# Remodelling a minibinder against an 8-oxo-dGTP diphosphatase

The target was an 8-oxo-dGTP diphosphatase from Micromonosporaceae, possibly one domain of a longer protein. The site combined helices and loops, with hydrophobic patches set among charged side chains.

Target sequence: MHVVVTGALVENGAVLLVHRRPTRRAYPDLWDLPGGHVEAGESELQALAREMREELGVHIVAESSSRLGDWHAGSGEDAVHVGVWQIGDWVGSPTNRAPDEHDDIAWVGISELSGLPLVHDDMAALVRSLREPDRLPRRDEARTAASPSGPEVHRCSPLRS

Starting binder, 63 residues: KKFREFMLAFAEIVEENGDDKLIEAFDALQEIVQSKKDAKAIYKIAKKYFPDSKEFIALLKEI

Predicted starting complex, target first:
Amino acid sequence: MHVVVTGALVENGAVLLVHRRPTRRAYPDLWDLPGGHVEAGESELQALAREMREELGVHIVAESSSRLGDWHAGSGEDAVHVGVWQIGDWVGSPTNRAPDEHDDIAWVGISELSGLPLVHDDMAALVRSLREPDRLPRRDEARTAASPSGPEVHRCSPLRS
Amino acid sequence: KKFREFMLAFAEIVEENGDDKLIEAFDALQEIVQSKKDAKAIYKIAKKYFPDSKEFIALLKEI
């Protein structure tokens, strides 16, 4: 059984999703939360922080994250347990740092999730219950660095960062 | 909470600088917070990554 963590970044009523490339072996061509496998010696929160940095280029405050629940998928040797976390505080504007895995990232209105092809109904149910996080005050406008109007993430693909 | 505020400020520094050593220190401190380790463990990490920063060391002791 594989252990995976995923993180929900929520701002202005939208959640940040990644679109899995159609060439992926698992769950191709579906929208997912960003995340990845928990490596040996890592806690879920350690893996969450690493994956958000690697896939999105954001630095999360792991202590500000709350576990929403989980979902399970696959069978036999390919069975996976996916932990779902809501992230409270983060710094940076999400970008697609893993273009080999994801061909798009986007801020999607939580009320609009039912119209998307998602990796799992249980993930969608967890995300639909989200509220704006109770984020700490920040210097100046640093808090808006990840605003929905910022990176235009639909086709935003920074080549290098 | 003081620790959450400190980590947020640290994350802003990491974002601005992108230094691998800063990222390593950031991750190490987050592990200690999650494990609820005592101040001695936090202090050891600060001395390892910022041995010359008296201000940073002093700030960590307040946590």
């Amino acid at each position: 059984m594989h252990v995976v963590v995923t993180g929900a970044l929520v701002e202005n009523g939208a959640v940040l999703l990644v679109h899995r490339r159609p060439t992926r072996r698992a769950y191709p061509d579906l929208w997912d939360l960003p995340g990845g496998h928990v490596e040996a010696g890592e806690s879920e929160l350690q893996a969450l922080a690493r994956e958000m940095r690697e896939e999105l280029g954001v630095h999360i405050v792991a202590e500000s994250s709350s576990r929403l629940g989980d979902w399970h998928a696959g069978s036999g040797e390919d069975a996976v347990h996916v932990g779902v976390w809501q992230i409270g505080d983060w710094v940076g504007s999400p970008t697609n740092r893993a273009p080999d895995e994801h061909d798009d990232i986007a801020w999607v209105g939580i009320s609009e999730l039912s119209g998307l092809p998602l990796v799992h109904d249980d993930m969608a149910a967890l995300v639909r219950s989200l509220r704006e996080p109770d984020r700490l005050p920040r210097r100046d406008e640093a808090r808006t660095a990840a605003s929905p109007s910022g990176p235009e993430v639909h086709r935003c693909s920074p080549l290098r960062s | 909470k003081k620790f959450r505020e400190f980590m947020l400020a640290f994350a802003e520094i990491v974002e601005e600088n992108g230094d691998d050593k800063l990222i390593e220190a950031f991750d190490a401190l987050q592990e200690i917070v999650q494990s609820k380790k005592d101040a001695k463990a936090i202090y050891k990490i600060a001395k390892k990554y910022f041995p010359d920063s008296k201000e940073f060391i002093a700030l960590l002791k307040e946590i």

The binder's first helix lay across the target's Val61, Val91 and Leu136, while its second reached Leu45, Arg53 and the backbone around Ala62. All structures and shifts in binding described here came from computation, with nothing measured. Each round altered the incumbent, the best design so far, and changes were kept only if the variant outranked it.

## Round 1

Changing leucine 8 to histidine and glutamate 12 to lysine left predicted affinity about the same. His8 gave up leucine's packing on the target's Val61 but hydrogen-bonded to Asp89 and the Pro137 backbone. The binder's Arg4 lost its salt bridge to that same aspartate, so gain and loss may have cancelled. Lys12 paired with the target's Asp140, where glutamate had paired with Arg139.

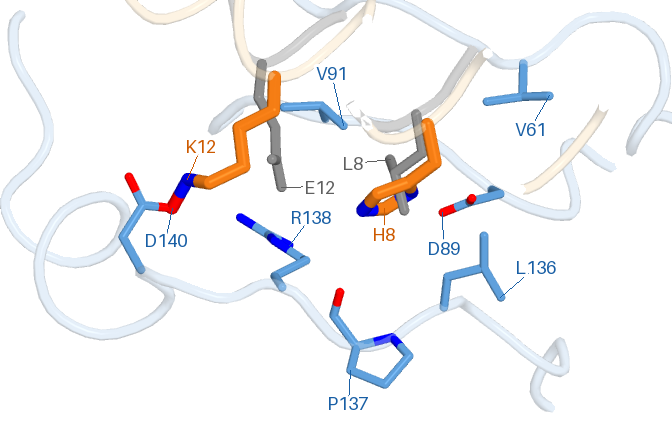
Leucine 8 to histidine and glutamate 12 to lysine near Asp89, Val91 and Asp140, with old side chains gray, new ones orange and target residues blue. Only one of the repeated predictions is pictured each time, with dashes for its possible hydrogen bonds; the discussion ignores those that don't recur across predictions.

## Round 2

Leucine 8 to histidine, with lysine 37 to arginine, ranked level with the incumbent. His8 again displaced Arg4 as the partner of the target's Asp89. Arg37 formed a salt bridge to the target's Glu63 where lysine had made no steady contact, without a net benefit.

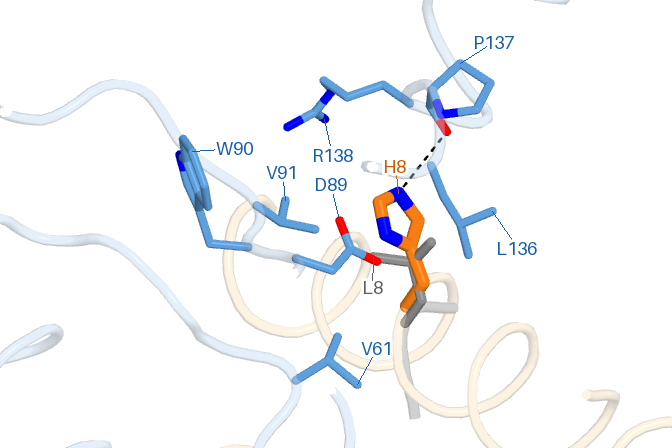
Leucine 8 to histidine beside the target's Val61, Asp89 and Leu136.

## Round 3

Glutamate 5 to aspartate and glutamate 12 to isoleucine were predicted to destabilize the complex. The variant could not be placed reliably. Shortening residue 5 may have cost packing on the target's Leu136, and isoleucine could not reproduce Glu12's salt bridge to Arg139.

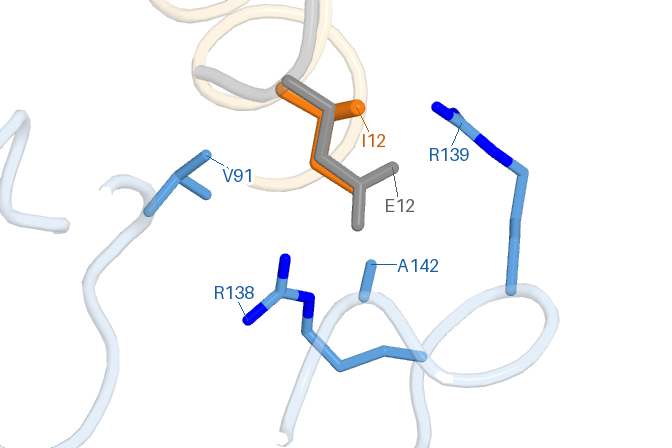
Glutamate 12 to isoleucine, overlaid on the earlier pose near the target's Val91 and Arg139.

## Round 4

With arginine 4 to aspartate and glutamine 34 to glycine, the design was expected to be a weaker binder. Its position was uncertain, but an acid replacing Arg4 would face repulsion from the target's Asp89. Glycine also removed the side chain that had rested on the target's Leu45, and it tends to loosen helices.

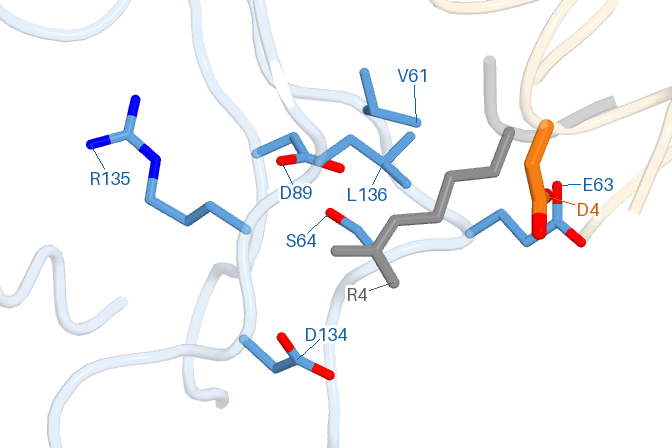
Arginine 4 to aspartate, overlaid on the earlier pose near the target's Ser64 and Asp89.

## Round 5

Glutamate 12 to arginine, glutamine 30 to aspartate, glutamate 31 to arginine and glutamine 34 to alanine together ranked lower. No dependable pose emerged. The binder's Gln30 had hydrogen-bonded to the backbone of target residues Ile60 and Ala62, which a shorter side chain lacking an amide donor would struggle to do. Any of the other changes could share the blame.

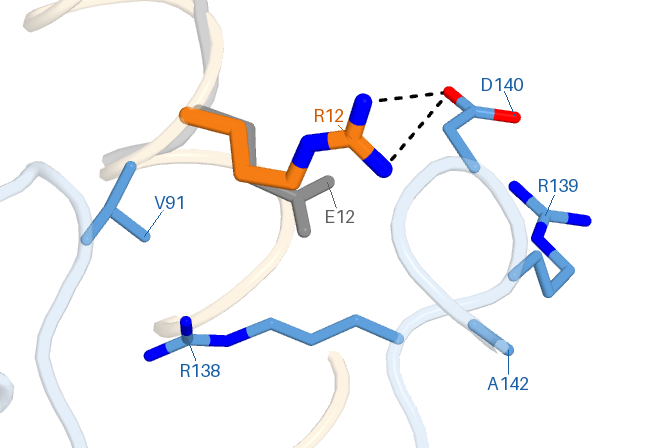
Glutamate 12 to arginine near the target's Val91, Arg138 and Arg139.

## Round 6

Leucine 8 to histidine and glutamine 34 to methionine made little difference to predicted affinity. Met34 extended glutamine's contact with the target's Leu45 to Ala62 and Glu63. Against that, the binder's Met7 left Val61, and Arg4 again lost Asp89 as His8 bonded to it.

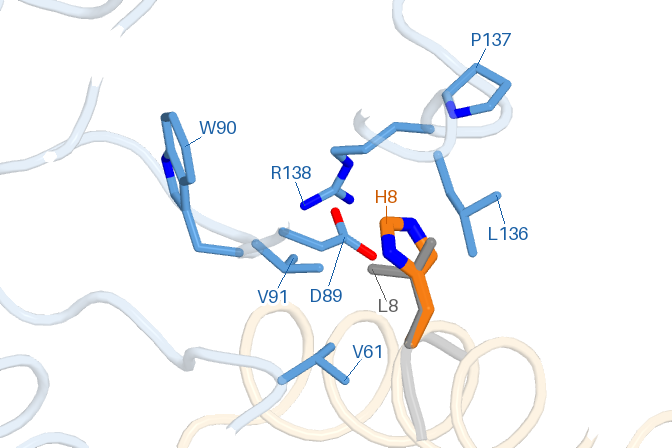
Leucine 8 to histidine among the target's Asp89, Val91 and Leu136.

## Round 7

Predicted affinity was lower after arginine 4 to tyrosine and valine 14 to alanine. There was no trustworthy pose to inspect. Tyrosine could not supply a positive charge for the target's Asp89, and alanine probably covered less of its His59 than valine had.

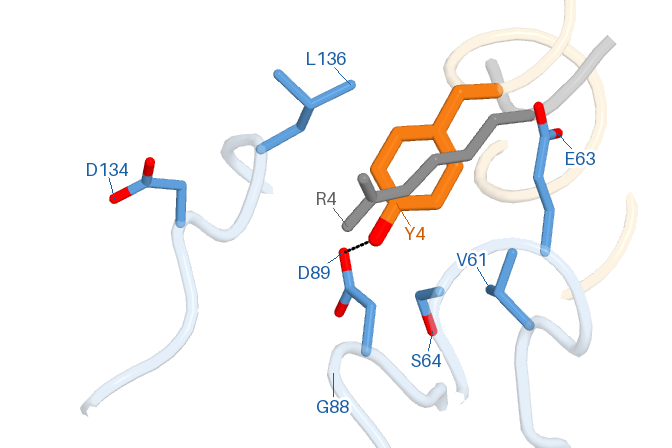
Arginine 4 to tyrosine near the target's Ser64, Asp89 and Leu136.

## Round 8

Methionine 7 to leucine, glutamate 15 to aspartate and glutamate 31 to alanine ranked higher, giving a new incumbent. Leu7 stayed on the target's Val61, Asp15 kept His59 and Val91 but released Gly92, and Ala31 gave up a hydrogen bond to Gln46. The thinner contacts did not explain the gain, though less flexible side chains may cost less to immobilize.

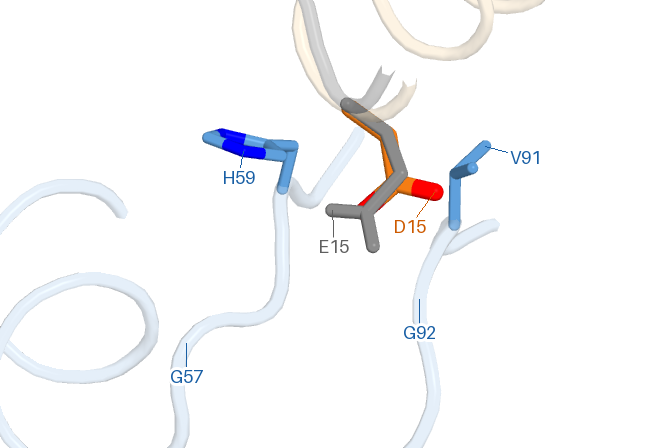
Glutamate 15 to aspartate beside the target's His59, Val91 and Gly92.

## Round 9

Arginine 4 to phenylalanine, isoleucine 23 to asparagine and aspartate 27 to glutamate were expected to make a far weaker binder. No convincing placement was found. Both helices were probably disturbed, since Arg4 had paired with the target's Asp89, while Ile23 had packed against its Arg53 and Asp27 had formed a salt bridge there.

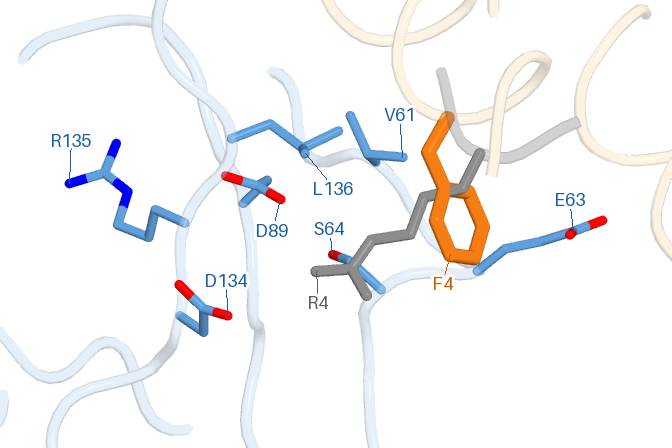
Arginine 4 to phenylalanine near the target's Ser64, Asp89 and Leu136.

## Round 10

Glutamate 5 to proline and serine 35 to lysine were predicted to stabilize the complex, and both were kept. Pro5 retained the packing on the target's Leu136, residue 35 remained out of steady contact, and the binder's Phe3 now touched Glu63. Proline is often tolerated near the start of a helix, and its nonpolar ring may have suited that leucine.

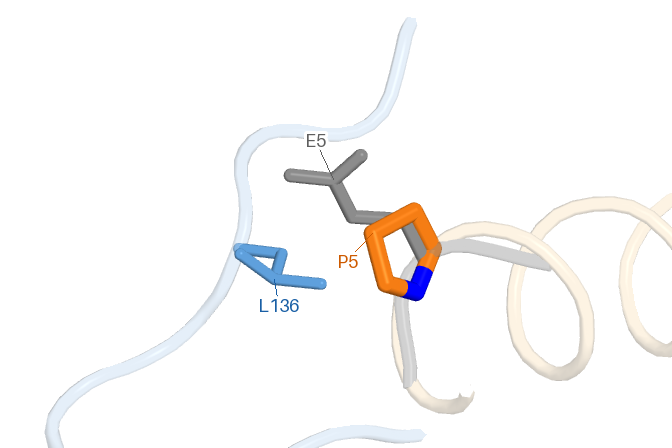
Glutamate 5 to proline beside the target's Leu136.

## Round 11

A variant combining arginine 4 to histidine, leucine 8 to isoleucine, glutamine 30 to phenylalanine and valine 33 to asparagine ranked far lower. Its pose was unresolved. Phenylalanine could not make Gln30's hydrogen bonds to the target backbone, and the changes at 4 and 8 may have upset the fit around the target's Asp89 and Leu136.

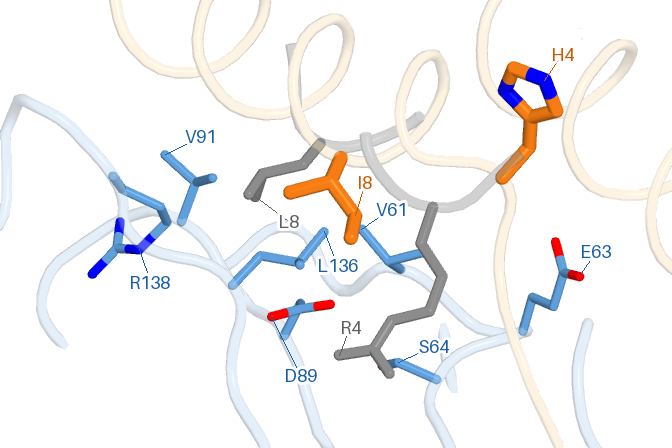
Arginine 4 to histidine and leucine 8 to isoleucine, overlaid on the earlier pose near the target's Val61, Asp89 and Leu136.

## Round 12

Phenylalanine 3 to threonine and arginine 4 to serine lowered predicted affinity. Thr3 packed on the target's Val61, Asp89 and Leu136, whereas phenylalanine had touched Glu63. Ser4 made only a backbone hydrogen bond to Glu63, apparently a poor exchange for arginine's salt bridge and wider reach.

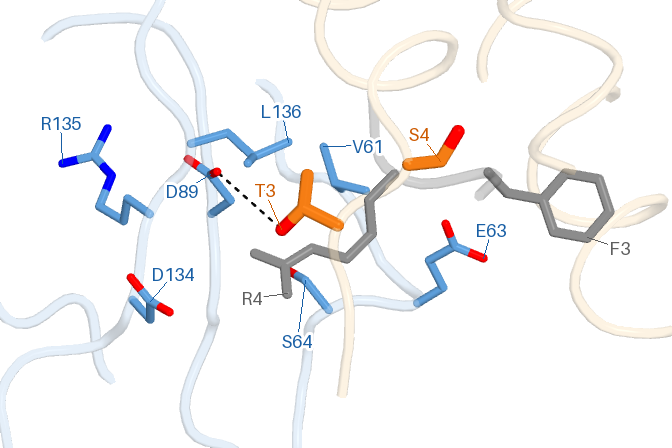
Phenylalanine 3 to threonine and arginine 4 to serine near the target's Glu63, Asp89 and Leu136.

## Round 13

Arginine 4 to glutamate with leucine 7 to isoleucine was predicted to destabilize the complex severely. The binding geometry was unclear. Charge reversal beside the target's Asp89 was a plausible cause, although the branched isoleucine may also have fitted Val61 poorly.

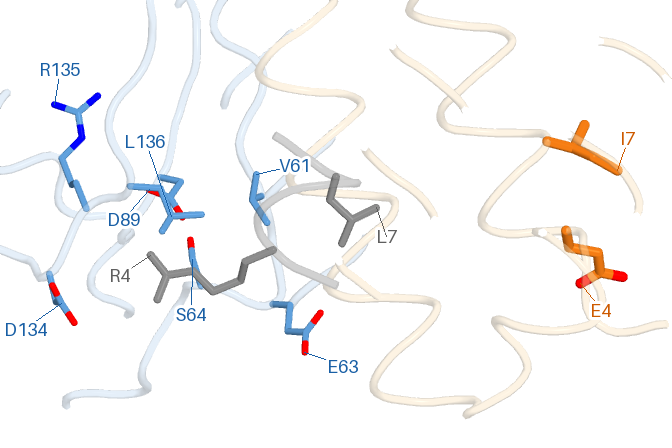
Arginine 4 to glutamate and leucine 7 to isoleucine, overlaid on the earlier pose near the target's Val61 and Asp89.

## Round 14

Leucine 8 to histidine and isoleucine 57 to alanine were expected to give a stronger binder, which became the incumbent. The pose shifted, His8 again took over the target's Asp89 from Arg4, and the binder's Asp15 gained a salt bridge to Arg138. Residue 57 made no steady target contact in either form. Since variants carrying His8 had previously only tied, the gain may have depended on Ala57 or on changes adopted in the meantime.

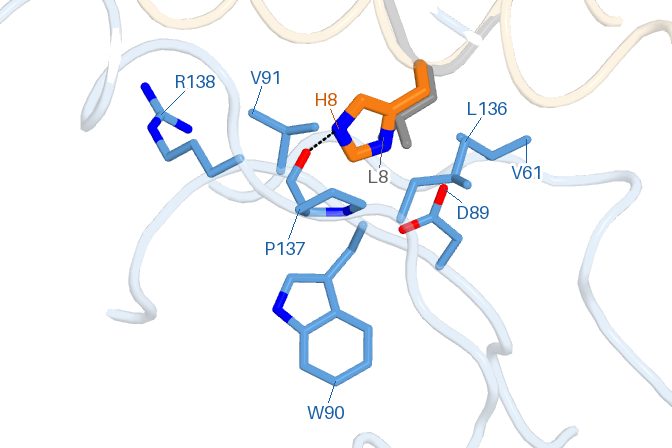
Leucine 8 to histidine near the target's Asp89, Val91 and Pro137, with the old binder overlaid on the new pose.

## Round 15

Phenylalanine 3 to asparagine and glutamate 16 to asparagine ranked lower. Residue 3 only grazed the target's Glu63 either way. Asn16 hydrogen-bonded to the target's Arg138 and Asp140 and removed an acid from beside the latter, but forfeited a salt bridge to Arg143. That loss, or asparagine's poor helix propensity, may have outweighed the new bonds.

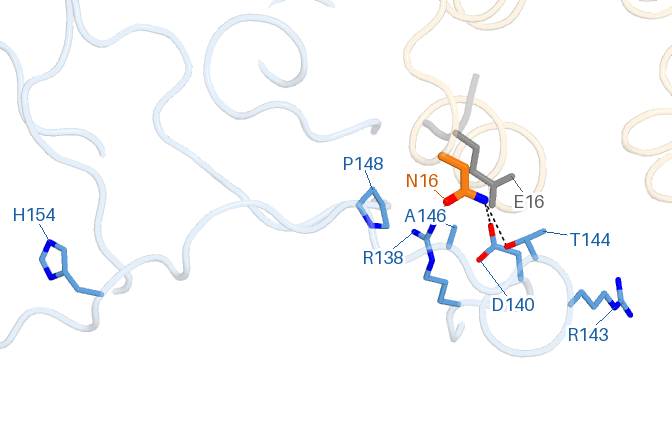
Glutamate 16 to asparagine near the target's Arg138, Asp140 and Arg143.

## Round 16

Glutamate 12 to lysine, alanine 46 to valine, lysine 54 to glutamate and leucine 60 to valine raised predicted affinity, and all were retained. Lys12 stayed on the target's Val91 but lost glutamate's salt bridges to Arg139 and Arg143. The other altered residues had no steady target contacts. The binder's His8 added packing on Asp89 and its Lys37 paired with Glu63, but Asp15 lost Arg138, so the contacts offered no clear explanation.

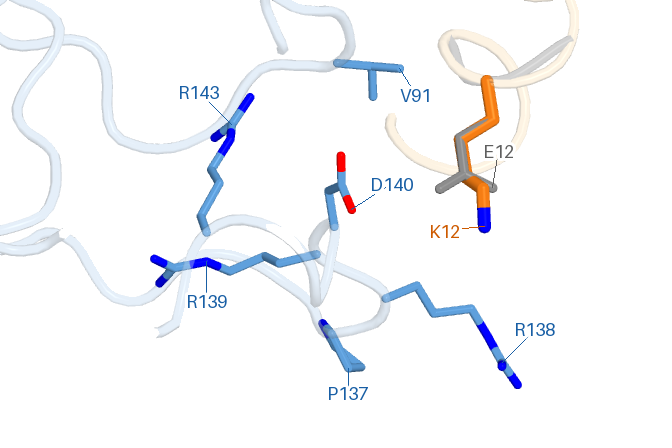
Glutamate 12 to lysine near the target's Val91, Arg139 and Arg143.

## Round 17

Asparagine 17 to lysine and lysine 37 to arginine were expected to weaken binding. Residue 17 had no steady partner before or after, while Arg37 lost lysine's packing and salt bridge with the target's Glu63. Arginine had reached that glutamate in round 2, so the loss probably reflected this setting more than any general dislike of arginine.

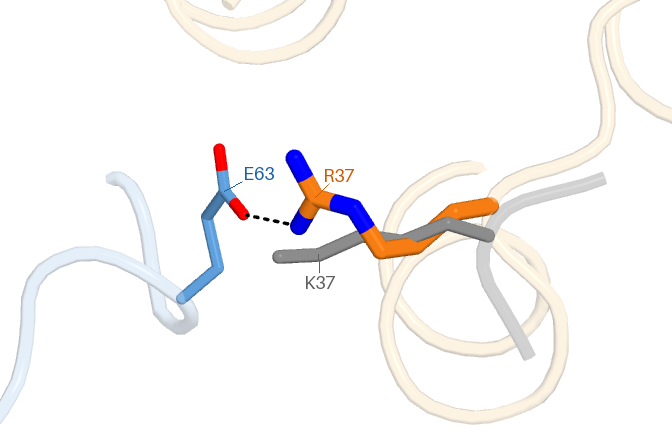
Lysine 37 to arginine near the target's Glu63.

## What the predictions favored

The round 16 design was the best overall, ranking far above the start with a confidently modelled interface.

Final binder: KKFRPFLHAFAKIVDENGDDKLIEAFDALQAIVQKKKDAKAIYKIVKKYFPDSEEFAALVKEI

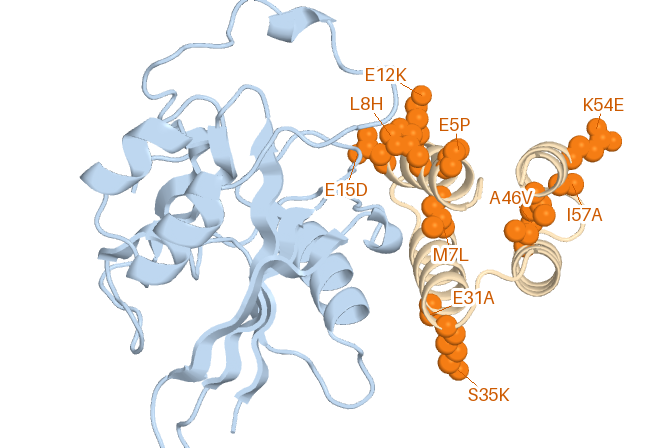
The final complex, with the target pale blue, the binder pale orange and side chains that differ from the start as orange spheres.

No change was tested alone, so these preferences remain inferences. On the first helix, the predictions favored nonpolar surface from Leu7 against the target's Val61, from Ala11 and Lys12 against Val91, and from Val14 and Asp15 against His59. Position 8 suited histidine, which could pack on Val91 and Leu136 while hydrogen-bonding to Asp89. Salt bridges to the target's Arg138, Arg139 and Arg143 appeared dispensable.

From the second helix onward, the favored design offered hydrophobic Ile23 and acidic Asp27 to the target's Arg53, the amide of Gln30 to the backbone of Ile60 and Ala62, a long side chain at 34 to Leu45, and Val33 and a basic Lys37 to Glu63.

The predictions argued against replacing Gln30, cutting back residue 34, or disturbing the pair at 23 and 27. Above all they favored keeping Arg4: every variant with an acidic, aromatic or small residue there ranked lower, although none was tried after His8 was adopted, and in the final model the arginine simply packed on the target's Ser64.